A loop phenylalanine lies among methionines, leucines and a run of acidic residues at this site on the target, a glutamyl-tRNA amidotransferase from Gammaproteobacteria. The binder is a nanobody. All structures here are computational predictions, and all outcomes are calculated from their interfaces rather than measured.

Target sequence: MNKFFDNFYNFAGFGPAIKSKQPTVEALNFFESKLPAHLSEYWQEYGFCGWGKGIFWTVNPDDYKDILTQWLSGTSFEQRELDGIDKYYVIGRSAFGRLFIWGETSGQSIKIDTNFGMLLPADETKKLKERGQERTIDLFFAVKTKDDMEEEDLDENPLFDRAMAKLGPLEADEMYGFVPALALGGAPQLENLQKVKVIEHLSFLADLGEKTVMADIVAMSNALHK

Starting nanobody: QVQLVESGGGLVQPGGSLRLSCAASGFTSSKAALGWFRQDPGKEREFVAALIWSGGFVAYADSVKGRFTISRDNAKNTLYLQMNNPKPEDTAVYYCARGHRYGLRGQVRYINYWGQGTQVTVSS

Predicted structure:
């Protein structure tokens, strides 16, 4: 275990892996030229699996391909793929449906808060060029915290442990979803959480409303001064 | 207890500038959205701008983009709204607000805490 992944596994307390599914040879071969080799090594070592009792999941990007297309549709990221500038993959997701996106030219370039249609850009093009993809994917894991995965209720209290106690632990194909959805007027409260099938629920959320690409305050300040 | 205290309101000329301040206390989640809403008499509160306290993400109402800038000072626990080139339409009571991070979408239902408000008047 290298020191970067050790930070994720031990220091941040995401280990041990749960509900692991070993990658097929077909999946490893398909992603070999598209994603960092260290990511494939983590898939071989731990599988596609849950972390931190299921608050975070490393996933087979092929399972998320269609919903990612739905979530990027109508955004500048869709156009970047069409122009051949970048290509995007879901490499992780939270228990509440936050998506962590890898871009071939931009690294860990997008997070998607699917509960209310917020796309959170974090362009790492410079870091990717300076450090290479293997260091960049290692840093992706090393800096993760359980707080990055957590969802809060309206009173700013964390939901994950309470959701798990009420609803039971997640399987690899499940998430804690708000029903009714927040975009339909639902409230982010424990009593509105259910275990739902992750792909079906994320596809449903993608169609519910306007998707907004959120601005980074540092990027906006730099743009205004140029 | 979360407390929000606005200051810096007053009379300003069109094309001038004004800076609103909001002293925030009663620390809770760093994921909170903090921002500004404004209200004309007899109307609902209108979103102006918000940021995520721990992160760098911001949102602005279309009517204020490029003129207003939201910012924060962590050391003073203070939120700011810099109002440049104000127009008579910007005349309102301005409220500091804190809520769930989905308050970044500008919906009042995600706001849990309000300040008392500060009047901004842009002379015609």
């Amino acid at each position: 275990m290298n020191k970067f992944f050790d930070n994720f596994y031990n220091f941040a307390g995401f280990g041990p892996a749960i509900k692991s599914k070993q990658p097929t040879v077909e999946a490893l071969n398909f992603f070999e030229s598209k994603l960092p080799a260290h990511l494939s090594e983590y898939w071989q070592e731990y599988g596609f699996c849950g972390w931190g009792k299921g608050i975070f999941w490393t996933v087979n990007p092929d399972d998320y391909k269609d919903i990612l297309t739905q979530w990027l549709s109508g955004t500048s990221f869709e156009q970047r793929e069409l122009d051949g500038i970048d290509k995007y993959y879901v490499i992780g997701r939270s228990a509440f449906g936050r998506l962590f996106i890898w871009g071939e030219t931009s690294g860990q370039s997008i997070k998607i808060d699917t509960n209310f249609g917020m796309l959170l850009p974090a362009d790492e093009t410079k870091k990717l060029k300076e450090r290479g993809q293997e260091r960049t994917i290692d840093l992706f894991f090393a800096v993760k915290t359980k707080d990055d995965m957590e969802e809060e209720d309206l009173d700013e209290n964390p939901l994950f442990d309470r959701a798990m106690a009420k609803l039971g632990p997640l399987e690899a194909d499940e998430m804690y979803g708000f029903v009714p959805a927040l975009a339909l007027g639902g409230a982010p409260q424990l009593e509105n959480l259910q275990k739902v099938k992750v792909i079906e629920h994320l596809s449903f959320l993608a169609d519910l409303g306007e998707k907004t690409v959120m601005a980074d305050i540092v990027a906006m300040s730099n743009a205004l001064h140029k | 207890q979360v407390q929000l205290v606005e200051s810096g309101g007053g009379l300003v000329q069109p094309g001038g500038s004004l800076r609103l301040s909001c002293a925030a206390s009663g620390f809770t989640s760093s994921k909170a959205a903090l921002g500004w809403f404004r209200q004309d008499p007899g109307k609902e509160r209108e979103f102006v701008a918000a940021l995520i306290w721990s992160g760098g993400f911001v949102a602005y109402a279309d009517s204020v983009k490029g003129r207003f800038t939201i910012s924060r000072d962590n050391a003073k626990n203070t939120l700011y709204l810099q109002m440049n080139n104000p127009k008579p339409e910007d005349t309102a009571v301005y409220y500091c607000a804190r809520g769930h991070r989905y308050g970044l979408r500008g919906q009042v239902r995600y706001i849990n805490y309000w300040g008392q408000g500060t009047q901004v008047t842009v002379s015609s």

Numbering runs sequentially along each chain, not by an antibody scheme. The phenylalanine is target F116, which faces the binder's CDR3. CDR1 meets target D147, E152 and E156, while CDR2 lies along target M214 to M220. Every replacement is in the binder, and each variant is built on and compared with the best design so far.

What does S29D+F57L do, when S29 hydrogen-bonds to target E152 and touches E156, and F57 rests on target L120, P121, M214 and D216?

It is predicted to weaken binding and is dropped. D29 finds no lasting partner, L57 reaches only target L120, and binder V58 loses its backbone bond to target A215. Repulsion between aspartate and the nearby glutamates may contribute, as may the reduced packing.

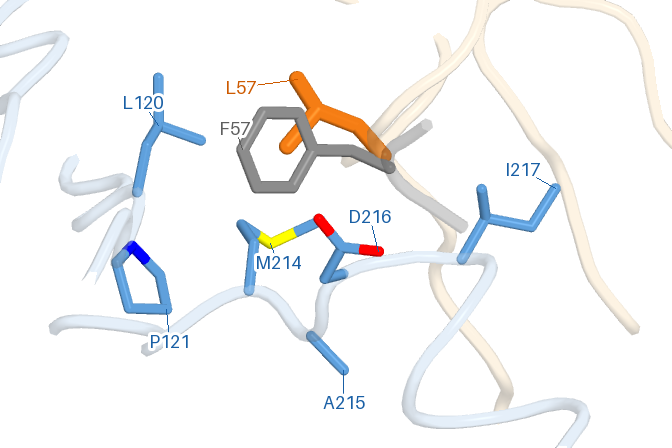
F57L is shown near target L120, P121, M214 and D216, with the old side chain gray, the new one orange and the target blue. Here and below, any dashes link polar atoms that lie close in one sampled model; a bond that most other predictions lack is treated as absent in the text.

How does F57L+R105W fare? Besides the same ring, it replaces an arginine that touches target M118 and hydrogen-bonds to T212 and the backbones of F116 and E210.

This pair is predicted to weaken binding greatly, and the nanobody cannot be placed reliably. A rigid indole probably cannot reproduce arginine's spread of hydrogen bonds, though its effect is not isolated.

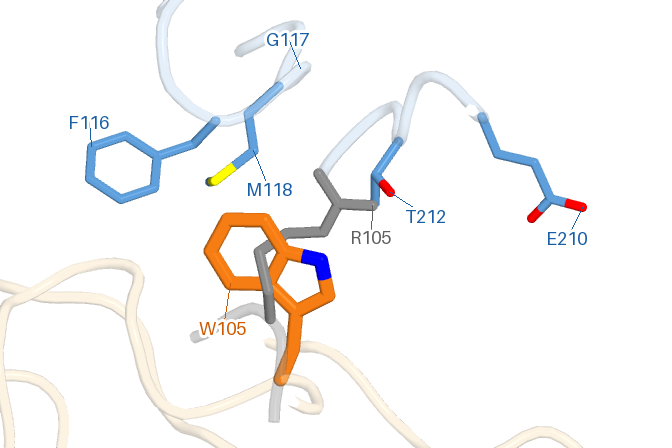
R105W is shown with target F116, M118, E210 and T212.

What about G56R+H100N+R105Y? Alongside R105, it changes G56, whose backbone bonds to target I217, and H100, which touches target L154 and P188 and bonds to the E152 backbone.

The variant is predicted to weaken binding sharply, leaving no trustworthy complex. Both variants lacking R105 fare badly, which suggests that its bonds matter, but the other replacements could also be responsible.

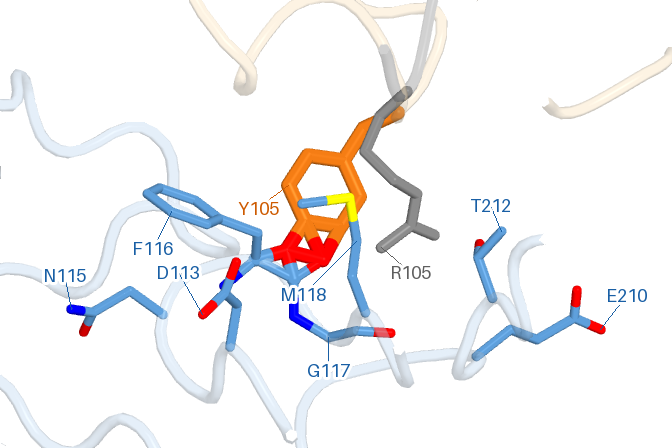
R105Y appears beside target F116, G117, M118, E210 and T212.

What follows from L51V+G99N, where L51 only grazes target I217 and G99 has no regular target contact?

Binding is predicted to weaken greatly, with no dependable placement. The contacts do not explain this. One possibility is that CDR3 needs glycine's backbone freedom to take its shape.

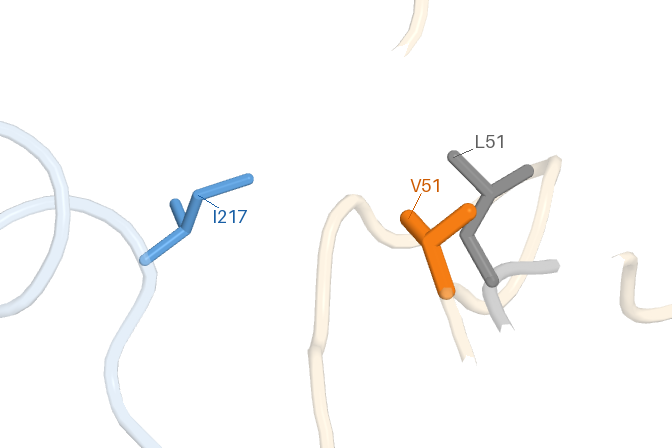
L51V is drawn next to target I217.

How does F57V+R101S compare? F57 covers the patch around target L120, while R101 forms salt bridges with target D113 and E151, close to the like charge of the target's R98.

Together they are predicted to weaken binding severely. With no credible bound structure, the loss cannot be assigned to either the missing ring or the missing salt bridges.

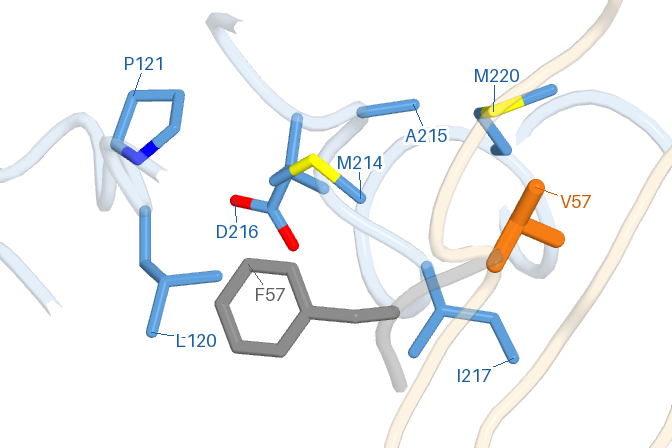
F57V is shown among target L120, P121, M214 and D216.

What comes of K31H+R109V? K31 forms a salt bridge with target D147 and bonds to the D147 and E150 backbones, and R109 bonds to the backbone of target G185.

The change is predicted to weaken binding greatly, and the binding mode becomes uncertain. Histidine is shorter than lysine and mostly neutral, and valine's side chain donates no hydrogen bonds, so either could undo a polar attachment.

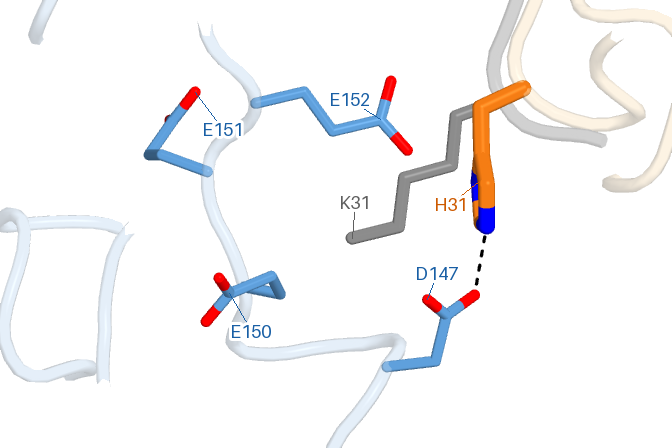
K31H appears with target D147, E150, E151 and E152.

And K31Y+L104N+R109E, which alters those two basic residues along with the leucine lying against target M214?

It too is predicted to weaken binding by a wide margin, with no reliable complex, so the starting design stands. Removing positive charges and adding a negative one plausibly suits this acidic surface poorly, and asparagine is a polar partner for methionine.

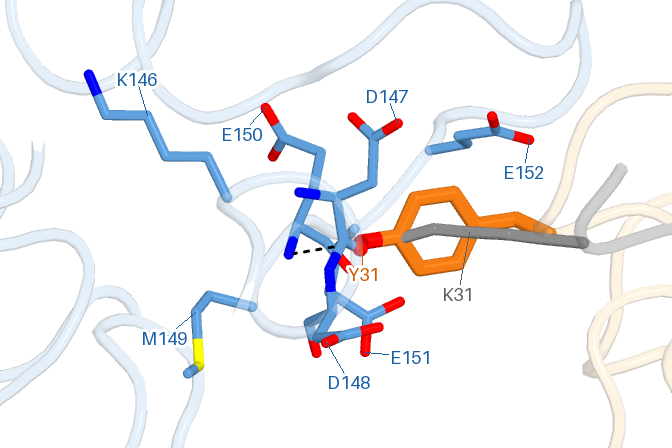
K31Y is shown beside the target stretch from K146 to E152.

What happens with F57S+R101P, which replaces the ring over target L120 and M214 and the arginine paired with target D113 and E151?

This variant is predicted to strengthen binding and becomes the best design so far. S57 touches target M214 and P101 meets target F116, while binder L104 leaves M214. Neither the ring nor those salt bridges is therefore indispensable in the model. Serine may fit position 57 better than leucine or valine, or proline may steady the loop.

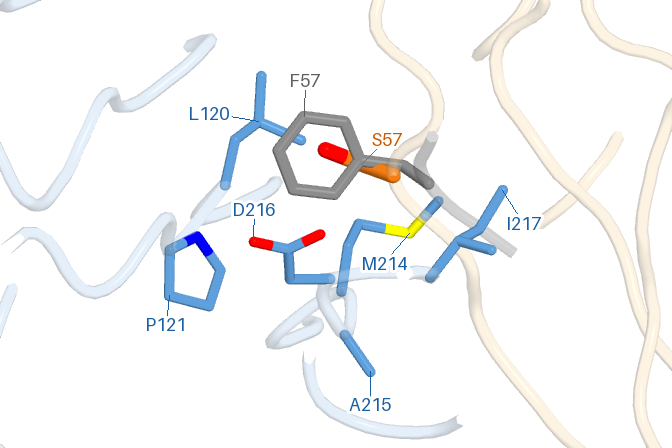
F57S is drawn with target L120, P121, M214 and D216.

Where does P101R+Y110F lead? P101 rests on target F116, and Y110 touches target P188 and hydrogen-bonds to the G186 backbone.

The pair is predicted to strengthen binding, and both replacements are kept alongside S57. R101 regains its salt bridges, F110 contacts target F116, L154 and P188, and binder Y102 gains a hydrogen bond to target E151. Phenylalanine seems well suited to this nonpolar cluster. With proline gone, the predicted gain over the start rests on F57S and Y110F.

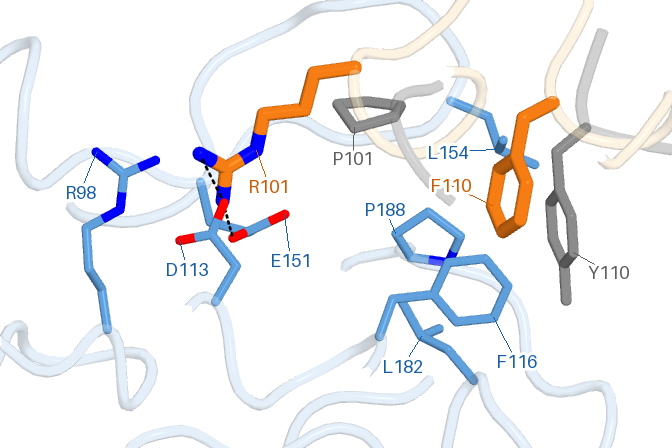
P101R and Y110F are shown with target R98, D113, F116, E151, L154 and P188.

What is the effect of V58F+R98N? V58 pairs its backbone with target A215 and leans on I217, while the binder's R98 forms a salt bridge with target E156.

Binding is predicted to weaken greatly, and no convincing arrangement emerges. A bulky ring may pry the paired backbones apart, and asparagine cannot supply the lost charge.

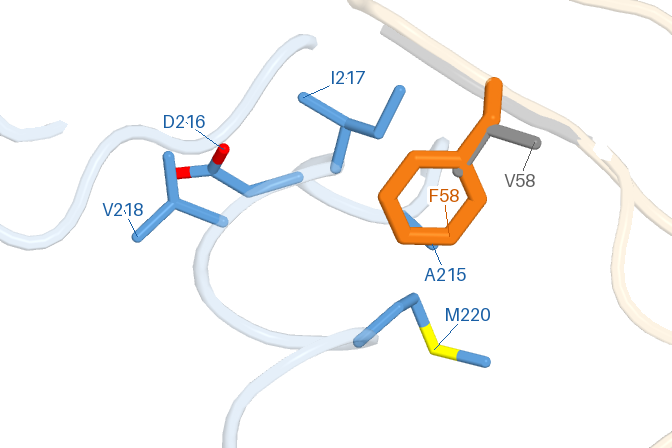
V58F, overlaid on the earlier design's pose, is shown with target A215, I217 and M220.

How does G56W+Y102M+R109Q turn out? G56 now just skims target A215 to I217, Y102 contacts target F116, M118, E151 and L182, and R109 bonds to the target backbone at L182 and G186.

The trio is predicted to weaken binding sharply, with no clear docking. Crowding by tryptophan or the loss of arginine's bonds could explain it, but the three effects cannot be separated.

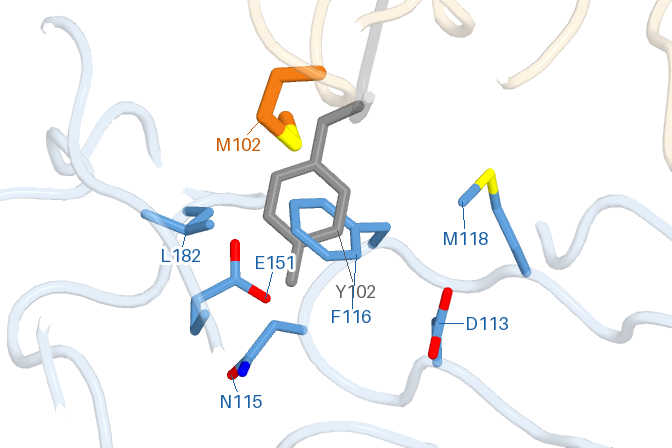
Y102M appears among target F116, M118, E151 and L182.

What about L51V+A59W+L104V, when L51 has no stable target contact, A59 brushes target M214, and L104 sits on target M118 and M214?

This set is predicted to strengthen binding, and all three are carried forward. V51 reaches target I217, W59 lies on target T212 and M214, and V104 keeps both methionines. Binder G56 also recovers its backbone bond to I217, although binder R105 loses target M118 and E210. The broad indole is a plausible source of the gain. Since L51V is tolerated here, G99N looks the likelier cause of the earlier loss.

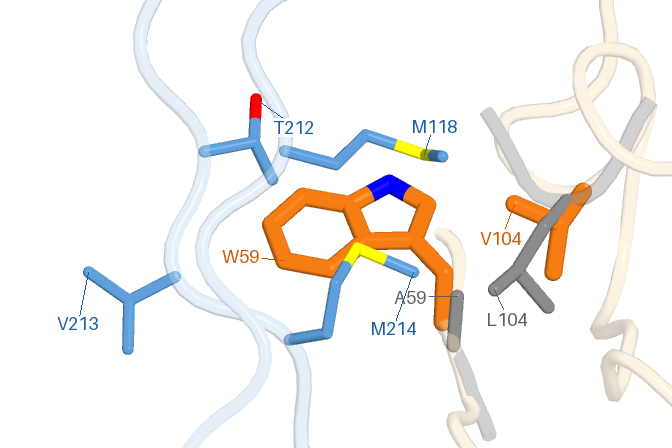
A59W and L104V are drawn with target M118, T212, V213 and M214.

What does S57G+N112R+Y113F bring? S57 lightly touches target L120, M214 and A215, binder N112 bonds to the target L154 backbone, and binder Y113 grazes target E156.

It is predicted to leave binding about the same and is not adopted. R112 trades the backbone bond for a salt bridge with target D155, perhaps an even exchange, while G57 and F113 remain marginal.

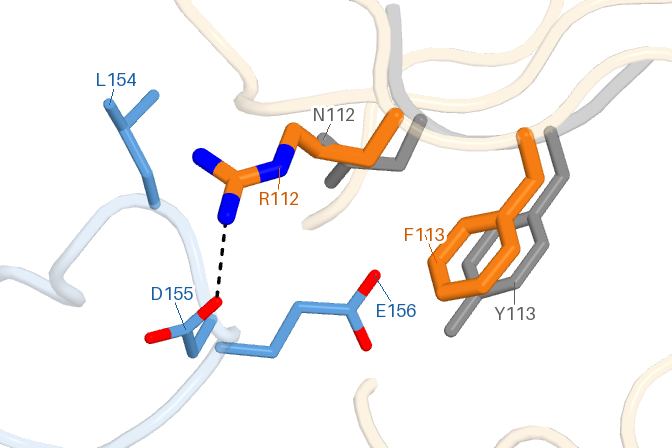
N112R and Y113F are shown beside target L154, D155 and E156.

How does F110I+N112I do, replacing the ring against target F116, L154 and P188 and the amide bonded to the L154 backbone?

The two isoleucines are predicted to weaken binding greatly, leaving the nanobody's position unresolved. A branched side chain probably fills the ring's space poorly, and position 112 loses the polar character that asparagine and arginine share.

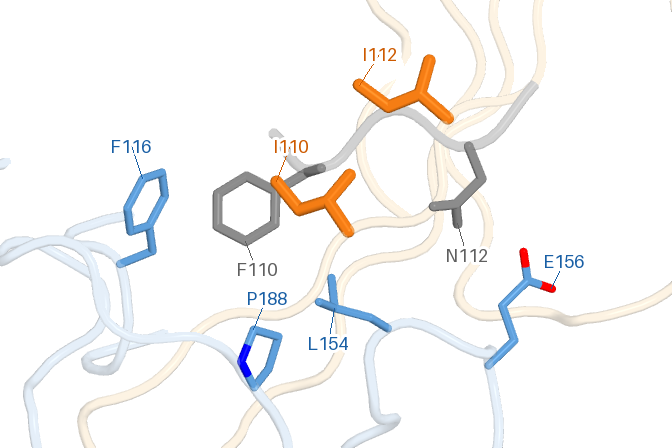
F110I and N112I, laid onto the earlier design's pose, appear with target F116, L154, E156 and P188.

What results from G55N+V58R, where G55 lies at the edge of target D216 and V58 sits against target A215 and I217?

Binding is predicted to weaken severely, without a reliable structure to inspect. Both larger residues tried at 58 accompany big losses, hinting at limited room, although losing glycine could also strain the CDR2 turn.

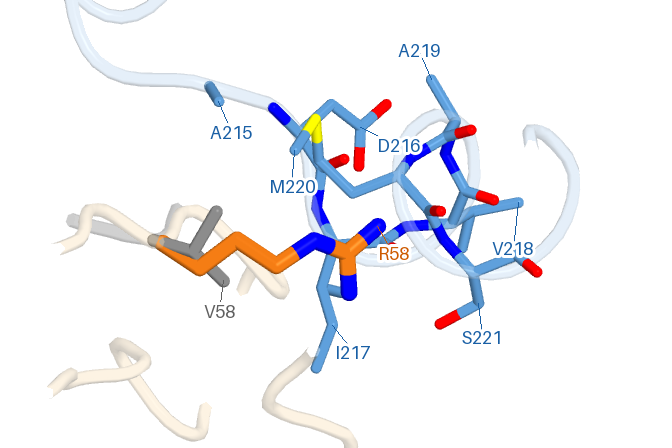
V58R is superimposed on the earlier design's pose beside target A215 to S221.

And R98V+Y102P? Binder R98 pairs with target E156, and Y102 touches target N115, F116, M118 and L182 while hydrogen-bonding to E151.

This variant is predicted to weaken binding greatly and yields no dependable complex. The E156 salt bridge is again removed, which may be the cost, and proline could also distort CDR3.

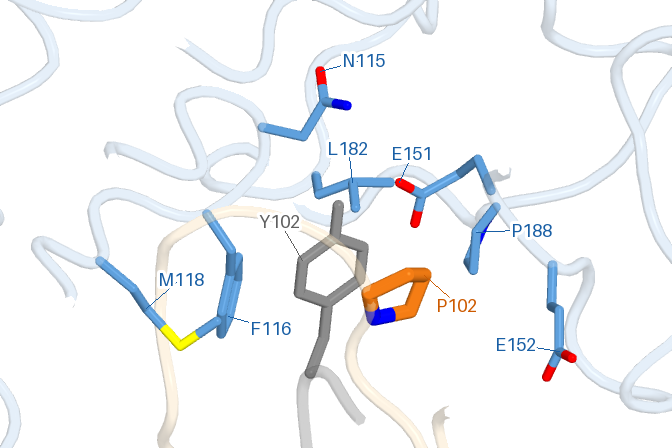
Y102P is shown with target N115, F116, M118, E151 and L182.

What does V58A+Y102A do, trimming the valine on target A215 and I217 and the tyrosine wedged among target F116, M118 and E151?

It is predicted to strengthen binding, and both replacements stay. A58 retains the backbone bond to target A215, and A102 touches only target F116. Binder H100 and R101 gain contact with F116, and binder I52 with target M118, while binder Y60, R72 and R105 lose some packing. Smaller side chains may let their neighbors settle closer, though neither alanine is tested alone.

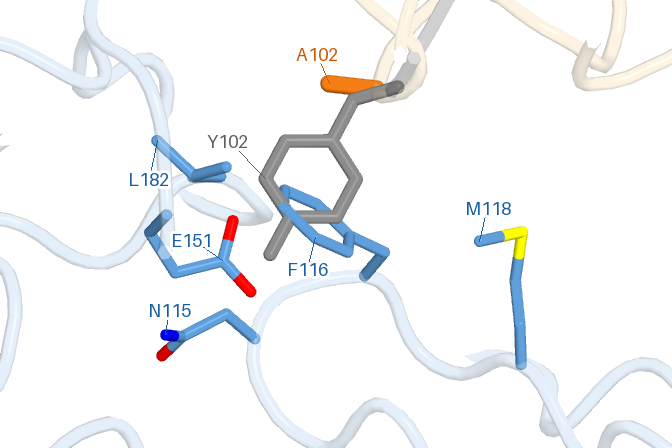
Y102A is drawn among target N115, F116, M118, E151 and L182.

This last variant is the best overall. It carries L51V+F57S+V58A+A59W+Y102A+L104V+Y110F, which together are predicted to strengthen binding greatly over the start.

Final nanobody: QVQLVESGGGLVQPGGSLRLSCAASGFTSSKAALGWFRQDPGKEREFVAAVIWSGGSAWYADSVKGRFTISRDNAKNTLYLQMNNPKPEDTAVYYCARGHRAGVRGQVRFINYWGQGTQVTVSS

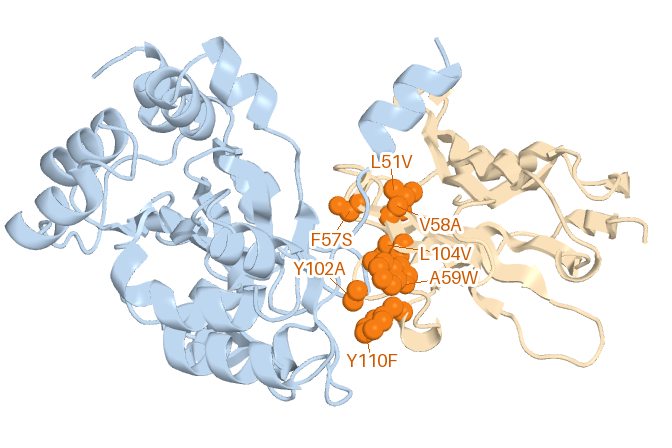
The whole final complex is shown with the target pale blue, the binder pale orange and the side chains that differ from the start as orange spheres.

What, then, does this target want from a binder?

The predictions favor positive side chains facing its acids: binder K31 at target D147, binder R98 at E156, and binder R101 at D113 and E151, although one improved variant does without R101. They also favor keeping hydrogen-bond donors for the target's backbone, namely binder H100, R105, R109 and N112.

For the nonpolar patches, the favored design puts binder F110 against target L154 and P188, W59 on target T212 and M214, V104 by target M118 and M214, and V51 on target I217. Small binder residues at 56 to 58 suit the backbone pairing with target A215 and I217, and alanine suffices at binder position 102 beside target F116.

The predictions argue against bulk at binder positions 56 and 58, added acids at 29 or 109, aromatics in place of K31 or R105, proline at 102, isoleucines at 110 and 112, and the loss of R98 or G99. Each of these comes with other replacements, so all are inferences from combined changes.